A histidine on a strand of the takeout protein from Obtectomera makes a good landmark for this binding site. In the starting design, a 77-residue minibinder, one binder strand pairs with its backbone while the first of three helices leans against it. The other two helices reach toward the target's C-terminal region. All the structures and outcomes here are model predictions, and none has been tested in the lab.

Target sequence: MPSSILFSVNLVVKHELIGEPVERDGHTYMRMRDYRVKFVPKRVLLHFSNLFNGDKRLGDQMNLFLNENSDLVFNELKESYEKSLSSVFQDVTNKIFNSVPMNKIFPEDE

Starting binder: HIYRLRSEVEVTDPEEALKDIMRAMIAARFQVKGKTAEERRQRHLRRLRDIRQYLREQGDGNEEVIGIIENMIGLLE

The two are predicted to dock like this:
Amino acid sequence: MPSSILFSVNLVVKHELIGEPVERDGHTYMRMRDYRVKFVPKRVLLHFSNLFNGDKRLGDQMNLFLNENSDLVFNELKESYEKSLSSVFQDVTNKIFNSVPMNKIFPEDE
Amino acid sequence: HIYRLRSEVEVTDPEEALKDIMRAMIAARFQVKGKTAEERRQRHLRRLRDIRQYLREQGDGNEEVIGIIENMIGLLE
């Protein structure tokens, strides 16, 4: 490999489901109002090797800049992915919750 | 009253990231209890299999939802 990229990303993916019980046909179902996916970086460490044709001074300066701004770079990219996953997961979850009563999803004796 | 169900997962391997995100989605949905990850996995499988049986007993018309449940079971096995 003429260049290498070394990085460590500890990413926490948070899911939050907001719903309410509704009564229908003698059963209680969960009606989901919102499903949110959020990406929360715990630590982002970036290193790109061989930048600027191996110029160490410029390469080191660029890696410092990228790591000093890693939260901004990540935040600019993440929102589109969060929205797409939230939409897909909301659709899948609704199909289950609309078909299965709450007492099968959350049995009381557990 | 409003239910707020949460889960989270730490992703450290990009090749497993989608699977880990989807496993956390299952966890947010079913909120099973367990002291270890393996106990929680087995309880999720039991819950999903019980739901699959319930849907089969309701008769025709649940094929799409059964398919979704079967995909979740496969993810956890």
């Amino acid at each position: 490999m003429p260049s290498s990229i070394l990085f460590s990303v500890n990413l926490v993916v948070k899911h939050e489901l907001i719903g309410e019980p509704v009564e229908r046909d003698g059963h209680t179902y969960m009606r989901m109002r919102d499903y949110r996916v959020k990406f929360v970086p715990k630590r982002v460490l970036l290193h790109f090797s061989n930048l600027f044709n191996g110029d160490k001074r410029l390469g080191d300066q660029m890696n410092l800049f990228l790591n000093e701004n890693s939260d901004l770079v990540f935040n600019e990219l993440k929102e589109s992915y969060e929205k797409s996953l939230s939409s897909v997961f909301q659709d899948v979850t609704n199909k289950i919750f609309n078909s299965v009563p709450m007492n099968k999803i959350f049995p009381e004796d557990e | 009253h409003i239910y707020r169900l949460r889960s989270e997962v730490e992703v450290t391997d990009p090749e497993e990231a989608l699977k880990d995100i989807m496993r956390a989605m299952i966890a947010a949905r079913f909120q099973v209890k367990g002291k270890t990850a393996e106990e929680r996995r087995q309880r999720h499988l039991r819950r999903l299999r019980d739901i699959r049986q319930y849907l089969r007993e309701q008769g025709d018309g649940n094929e799409e939802v059964i398919g979704i449940i079967e995909n979740m079971i496969g993810l956890l096995e």

Each variant mutates the incumbent, the best design so far, and is compared with it. Mutations always refer to the binder.

Problem: Would the E10D variant be predicted to bind better or worse than the incumbent?

Solution: Neither; about the same. E10, on the binder's strand, rests against target N10. The shorter aspartate gives that up and only grazes target L11 and V12, so the original contact seems dispensable. E10 stays.

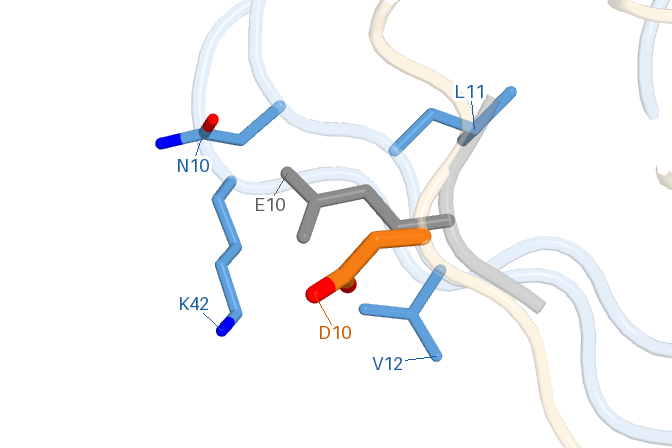
E10D near target N10, L11, V12 and K42, with the old side chain gray, the new one orange and target residues blue. In every panel, a dashed line is a polar contact in that particular model; the description keeps to bonds found in a majority of the models.

Problem: Is the V9I variant expected to bind less or more avidly than the incumbent?

Solution: Equally avidly, in the model. Valine and isoleucine both suit a strand, and both make the same backbone hydrogen bond with target V13. The extra carbon brings no evident benefit, and V9 remains.

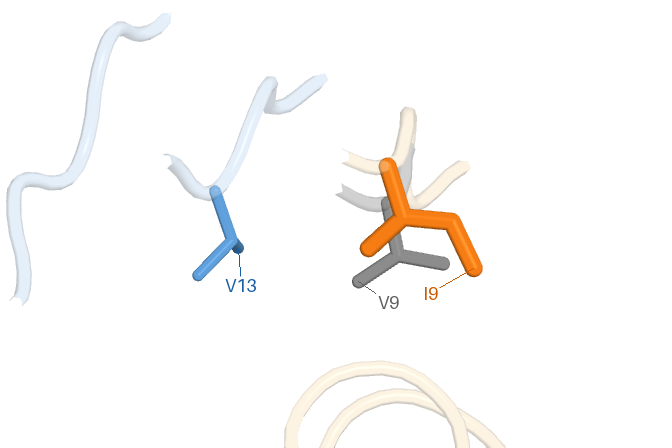
V9I beside target V13.

Problem: Does the model have the L5M variant binding more tightly than the incumbent?

Solution: No, just as tightly. L5, also on the strand, pairs with the backbone of target L17 and nestles against L17 and F106. Methionine preserves all this and reaches target M30 too. The greasy patch appears to accept either residue, and L5 stays.

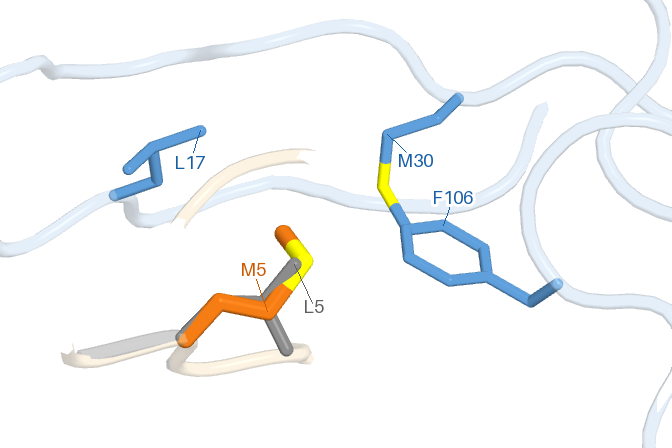
L5M among target L17, M30 and F106.

Problem: Would L5K+R47M make predicted binding better or worse?

Solution: Worse. K5 forms a salt bridge with target D109 but stops packing against L17. On the second helix, M47 still touches target P107, yet loses arginine's hydrogen bond to the I105 backbone and its salt bridge with E110. Either mutation could be responsible, and neither is kept.

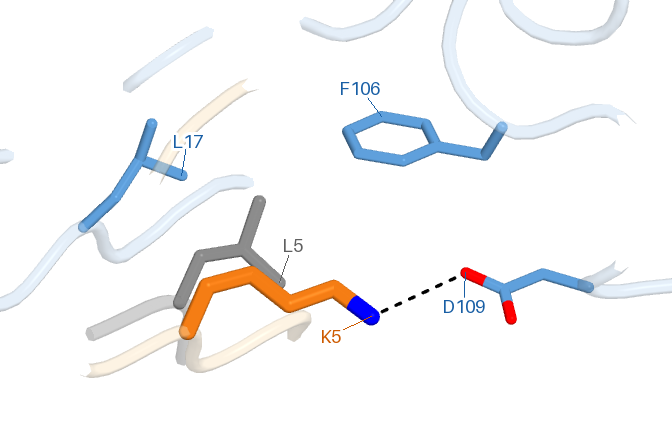
L5K with target L17, F106 and D109.

Problem: Should we expect the E10Q variant to bind less or more avidly?

Solution: Equally avidly, by prediction. Like aspartate, glutamine leaves target N10 and merely brushes L11 and V12. Since both shortening and neutralizing E10 change little, this position looks permissive. The incumbent stands.

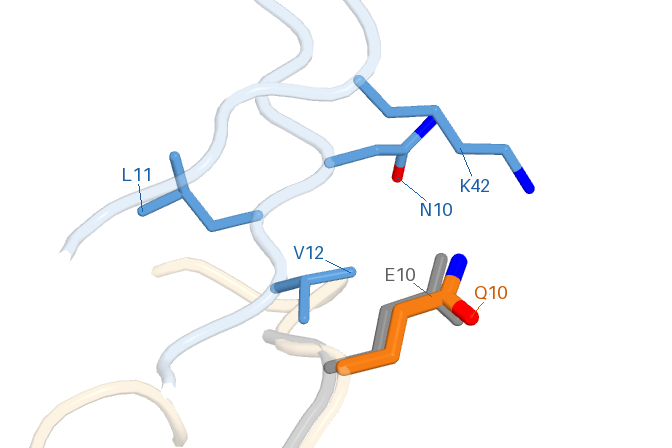
E10Q near target N10, L11, V12 and K42.

Problem: Is the R43L+L55E variant predicted to bind more tightly than the incumbent?

Solution: No, less tightly. Both positions lie on the second helix. R43 only skims target E110, and leucine there finds no lasting partner. L55 lies against target S99 and V100; glutamate keeps V100 and hydrogen-bonds to S99, while binder I69 loses target I96. A charge may be costly in this nonpolar setting, though the pair obscures the cause. Both are dropped.

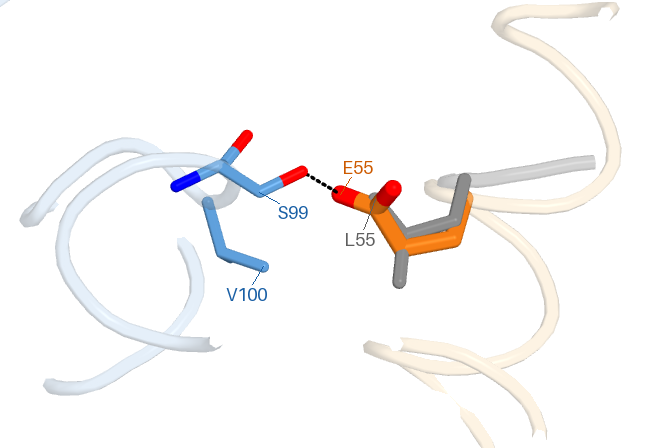
L55E beside target S99 and V100.

Problem: Would the Y54S variant bind better or worse, according to the model?

Solution: Worse. The ring of Y54, on the second helix, covers target P101 and K104. Serine hardly reaches K104 and leaves the proline altogether. Proline packs well against aromatic rings, so the lost surface is the likely cost. Y54 stays.

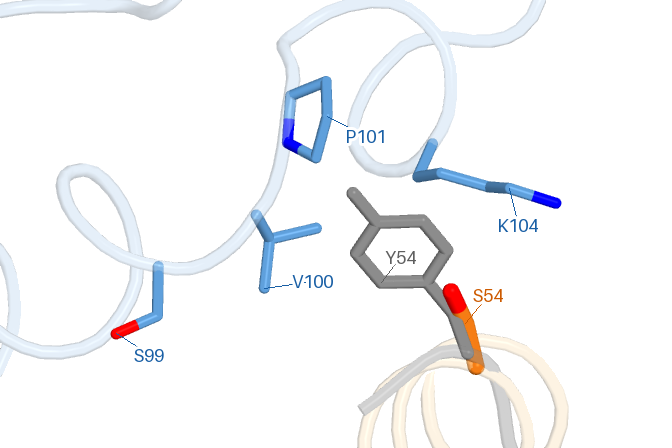
Y54S near target S99, V100, P101 and K104.

Problem: Is the V65N variant predicted to bind less or more avidly?

Solution: Less avidly. V65, on the third helix, sits against target K95, I96 and S99. Asparagine keeps the first two contacts and hydrogen-bonds to S99. That bond probably does not repay the cost of taking an amide out of water, and valine remains.

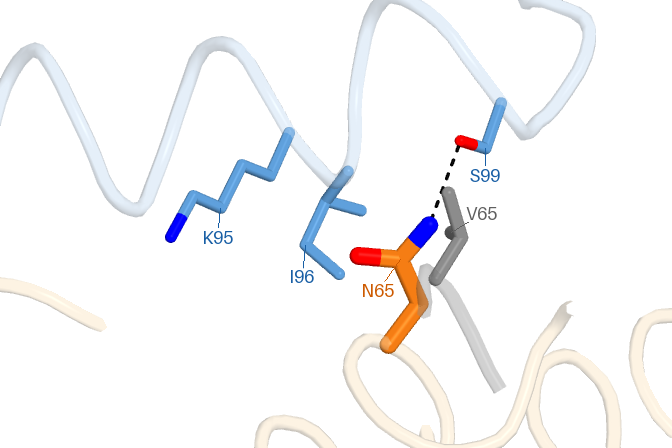
V65N against target K95, I96 and S99.

Problem: Does the I68M variant bind more tightly in the model?

Solution: Yes, more tightly. I68, also on the third helix, contacts target K95 and I96. Methionine keeps K95 and exchanges I96 for V92, while binder M72 loses I96 and binder E10 picks up target K42. The longer, flexible side chain may fit the target's helix more comfortably. I68M is carried forward in the new incumbent.

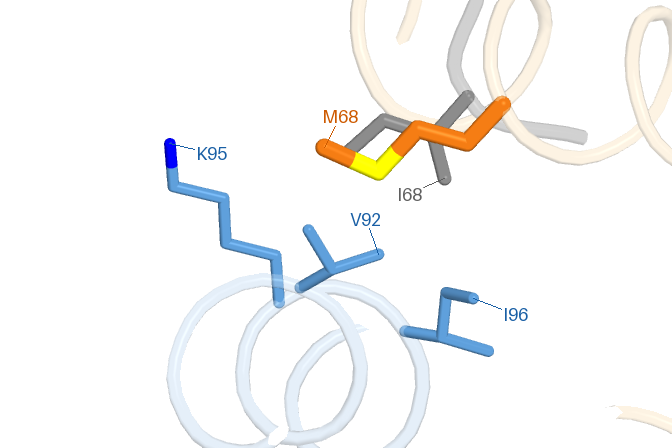
I68M with target V92, K95 and I96.

Problem: Would the M25R variant be expected to bind better or worse than this incumbent?

Solution: Far worse. M25 projects from the first helix into a cluster of target rings: H15, Y35 and F89. Arginine retains the last two, loses H15 and gains no salt bridge. An unpaired charge in this largely nonpolar spot is a plausible cause. M25 stays.

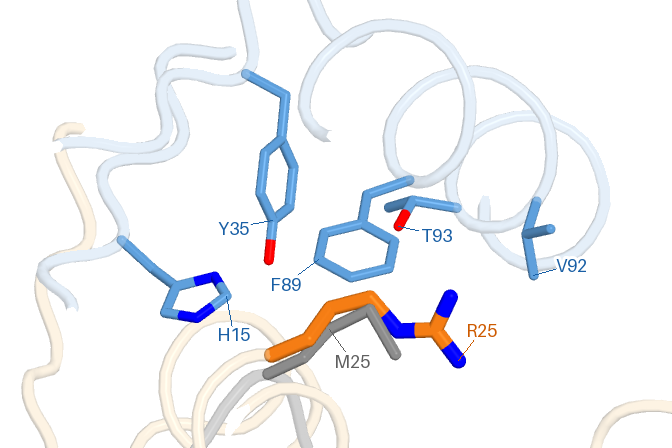
M25R among target H15, Y35, F89, V92 and T93.

Problem: Does the model expect the K33F variant to bind less or more avidly?

Solution: Much less avidly. K33, in a binder loop, makes only glancing contact with target E110, and phenylalanine has no stable partner. Elsewhere, binder M25 loses target Y35 and binder Q31 loses F106. Lysine may suit the target's acidic tail, but the contacts do not account for so large a drop. The mutation is discarded.

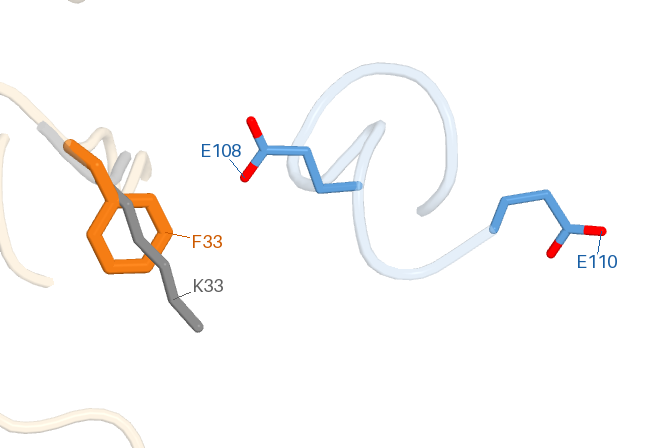
K33F near target E108 and E110.

Problem: Is the L5R variant expected to bind more tightly?

Solution: No, far less tightly. Arginine keeps the backbone bond with target L17 and forms a salt bridge with D109, but abandons leucine's packing on L17 and F106. With no second mutation to confuse matters, this suggests that a salt bridge is a poor substitute for covering the hydrophobic patch. L5 remains.

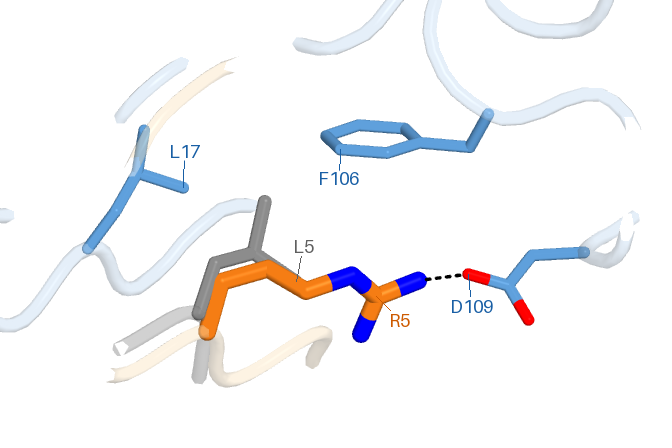
L5R with target L17, F106 and D109.

Problem: Would L5F+R29I make computed binding better or worse?

Solution: Better. F5 keeps the backbone pairing and spans target L17, M30 and F106. On the first helix, I29 gives up arginine's hydrogen bond to target T93 but packs against both T93 and F97. Each puts nonpolar bulk on nonpolar surface, so either could contribute. Both join I68M in the new incumbent.

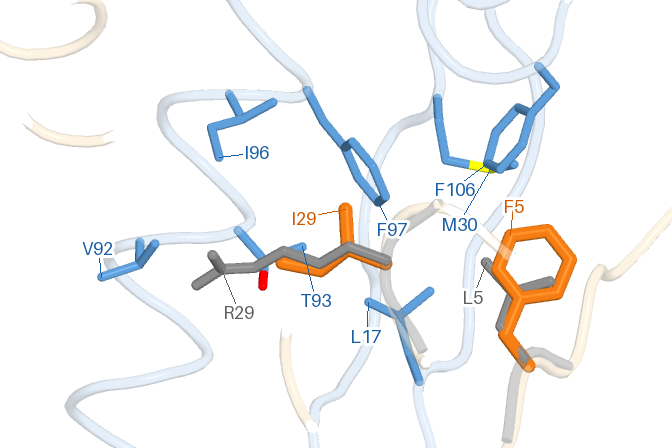
L5F+R29I with target L17, M30, T93, F97 and F106.

Problem: Is the Q31H variant predicted to bind less or more avidly than this incumbent?

Solution: Less avidly. Neither glutamine nor histidine at this loop position holds a contact with the target in these models, so the interface offers no explanation. Q31 stays.

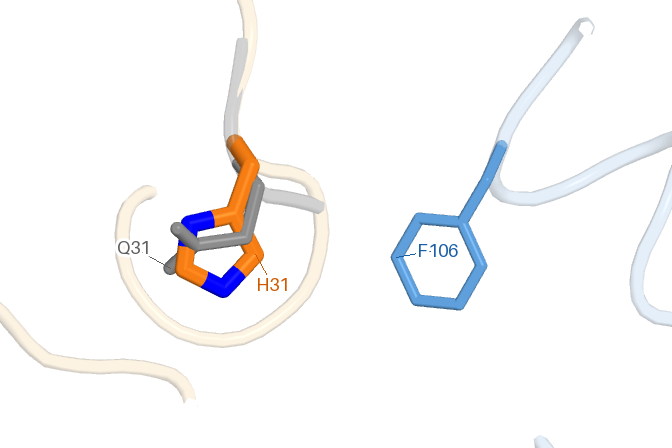
Q31H near target F106.

Problem: Does the M68L variant bind more tightly, as modelled?

Solution: No, just as tightly. Leucine keeps target K95 but loses V92, so reaching V92 is unlikely to be the whole story behind I68M. Methionine and leucine both suit helices better than the beta-branched isoleucine, which may matter here. M68 remains.

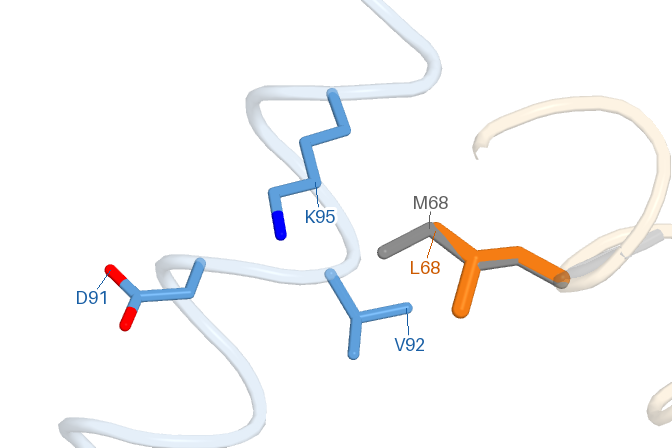
M68L beside target D91, V92 and K95.

Problem: Would the F5L+Y54W variant be predicted to bind better or worse?

Solution: Neither; about the same. Leucine at position 5 lets go of target M30, while tryptophan covers target P101 and K104 as tyrosine does. This hints that R29I matters in the earlier gain, although W54 could be masking a loss from F5L. The incumbent is unchanged.

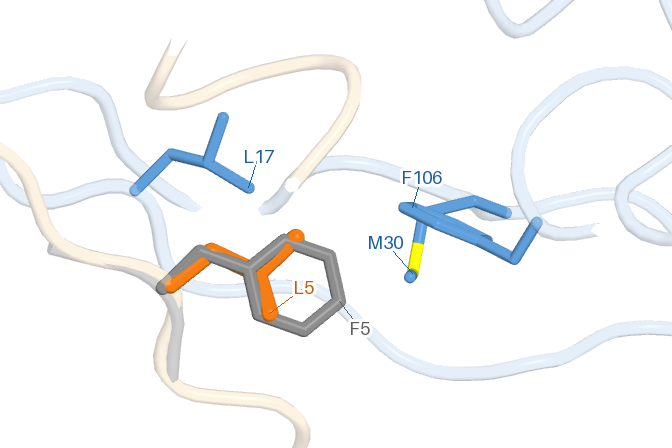
F5L among target L17, M30 and F106.

Problem: Should we expect the Y3F+M25D variant to bind less or more avidly?

Solution: Much less avidly, by prediction. Y3, on the binder's strand, pairs with target G19 and touches P21, M30 and M102. F3 pairs with L17 instead and packs on L17 and M30, indicating a shifted pose. D25 hydrogen-bonds to target H15 and keeps F89, but loses methionine's contacts with Y35 and V92. A charge at position 25 is again suspect, though Y3F may share the blame. Neither is kept.

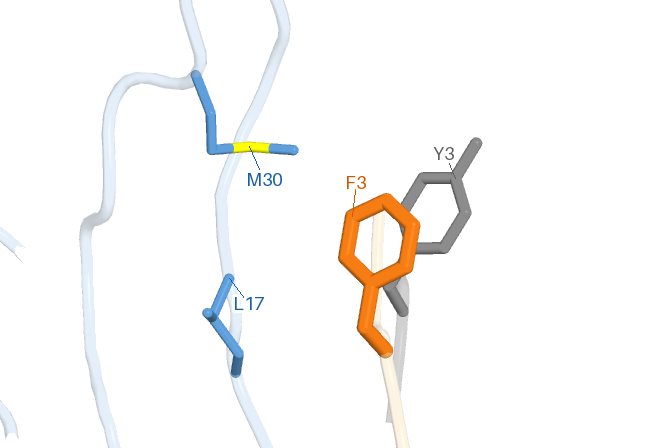
Y3F near target L17 and M30, with the old binder laid onto the new pose.

Problem: Is the M72L variant predicted to bind more tightly?

Solution: No, just as tightly. M72, on the third helix, rests on target I96, which leucine scarcely reaches. That contact comes and goes among the variants and seems to count for little. M72 stays.

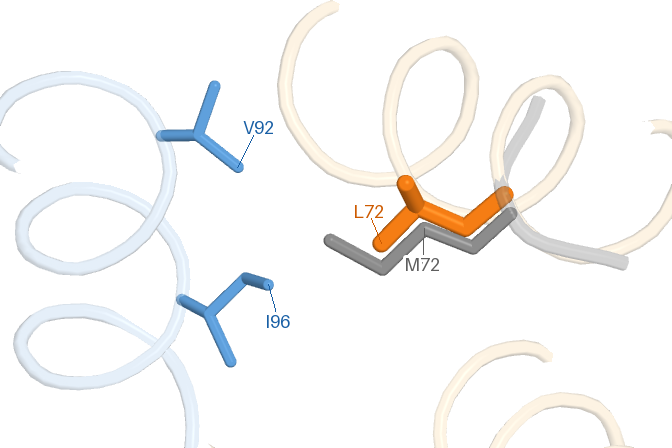
M72L near target V92 and I96.

Problem: Would the Y3L+Q31F variant bind better or worse in the model?

Solution: Worse. L3 keeps the backbone bond to target G19 and the packing on P21 and M30, but loses M102. In the loop, F31 only brushes target F106. The missing tyrosine ring may matter, but Q31H alone also lowers predicted binding, so the cause stays open. Both are dropped.

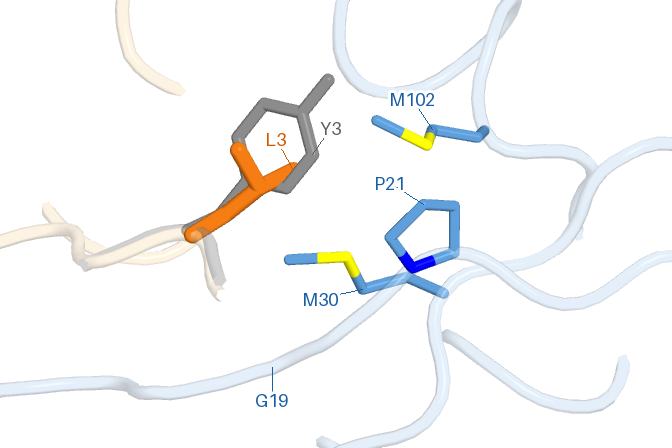
Y3L with target G19, P21, M30 and M102.

The best design overall is the starting binder with L5F+R29I+I68M. It is predicted to bind far better than the start, and the model is confident about its interface.

Final binder: HIYRFRSEVEVTDPEEALKDIMRAMIAAIFQVKGKTAEERRQRHLRRLRDIRQYLREQGDGNEEVIGMIENMIGLLE

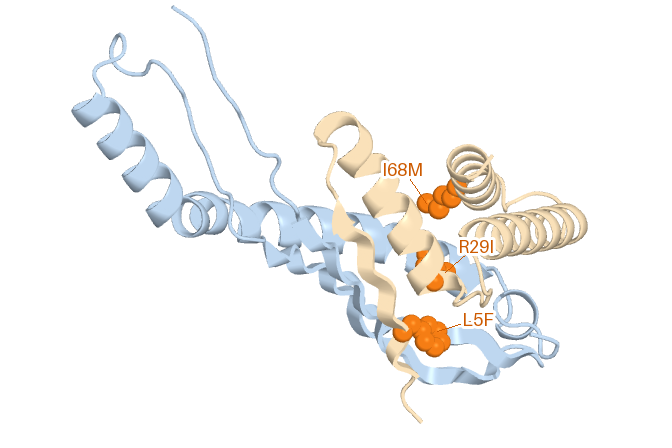
The final complex, with the target pale blue, the binder pale orange and the mutated side chains as orange spheres.

For this target, the predictions favor a paired strand flanked by hydrophobic packing. Binder positions 3, 5, 7, 9 and 11 make backbone hydrogen bonds along target L11 to G19. Position 5 wants a sizeable nonpolar side chain over target L17 and F106, with leucine, methionine and phenylalanine all accommodated. Tyrosine remains the safest choice at 3, while 9 and 10 tolerate conservative changes.

On the binder's helices, the models favor methionine at 25 against target Y35 and F89, and an aromatic ring at 54 over P101 and K104. Along the target's helix, they favor valine at 65 and methionine or leucine at 68. Isoleucine at 29, facing T93 and F97, is supported only in combination with other mutations, as is keeping R47 and L55.

They disfavor charged residues at binder positions 5 and 25, a small side chain at 54 and a polar one at 65, even where the replacement offers a new hydrogen bond or salt bridge. They also caution against treating the loop as free space: binder Q31 and K33 have little contact with the target, yet every variant that replaces either is predicted to bind worse.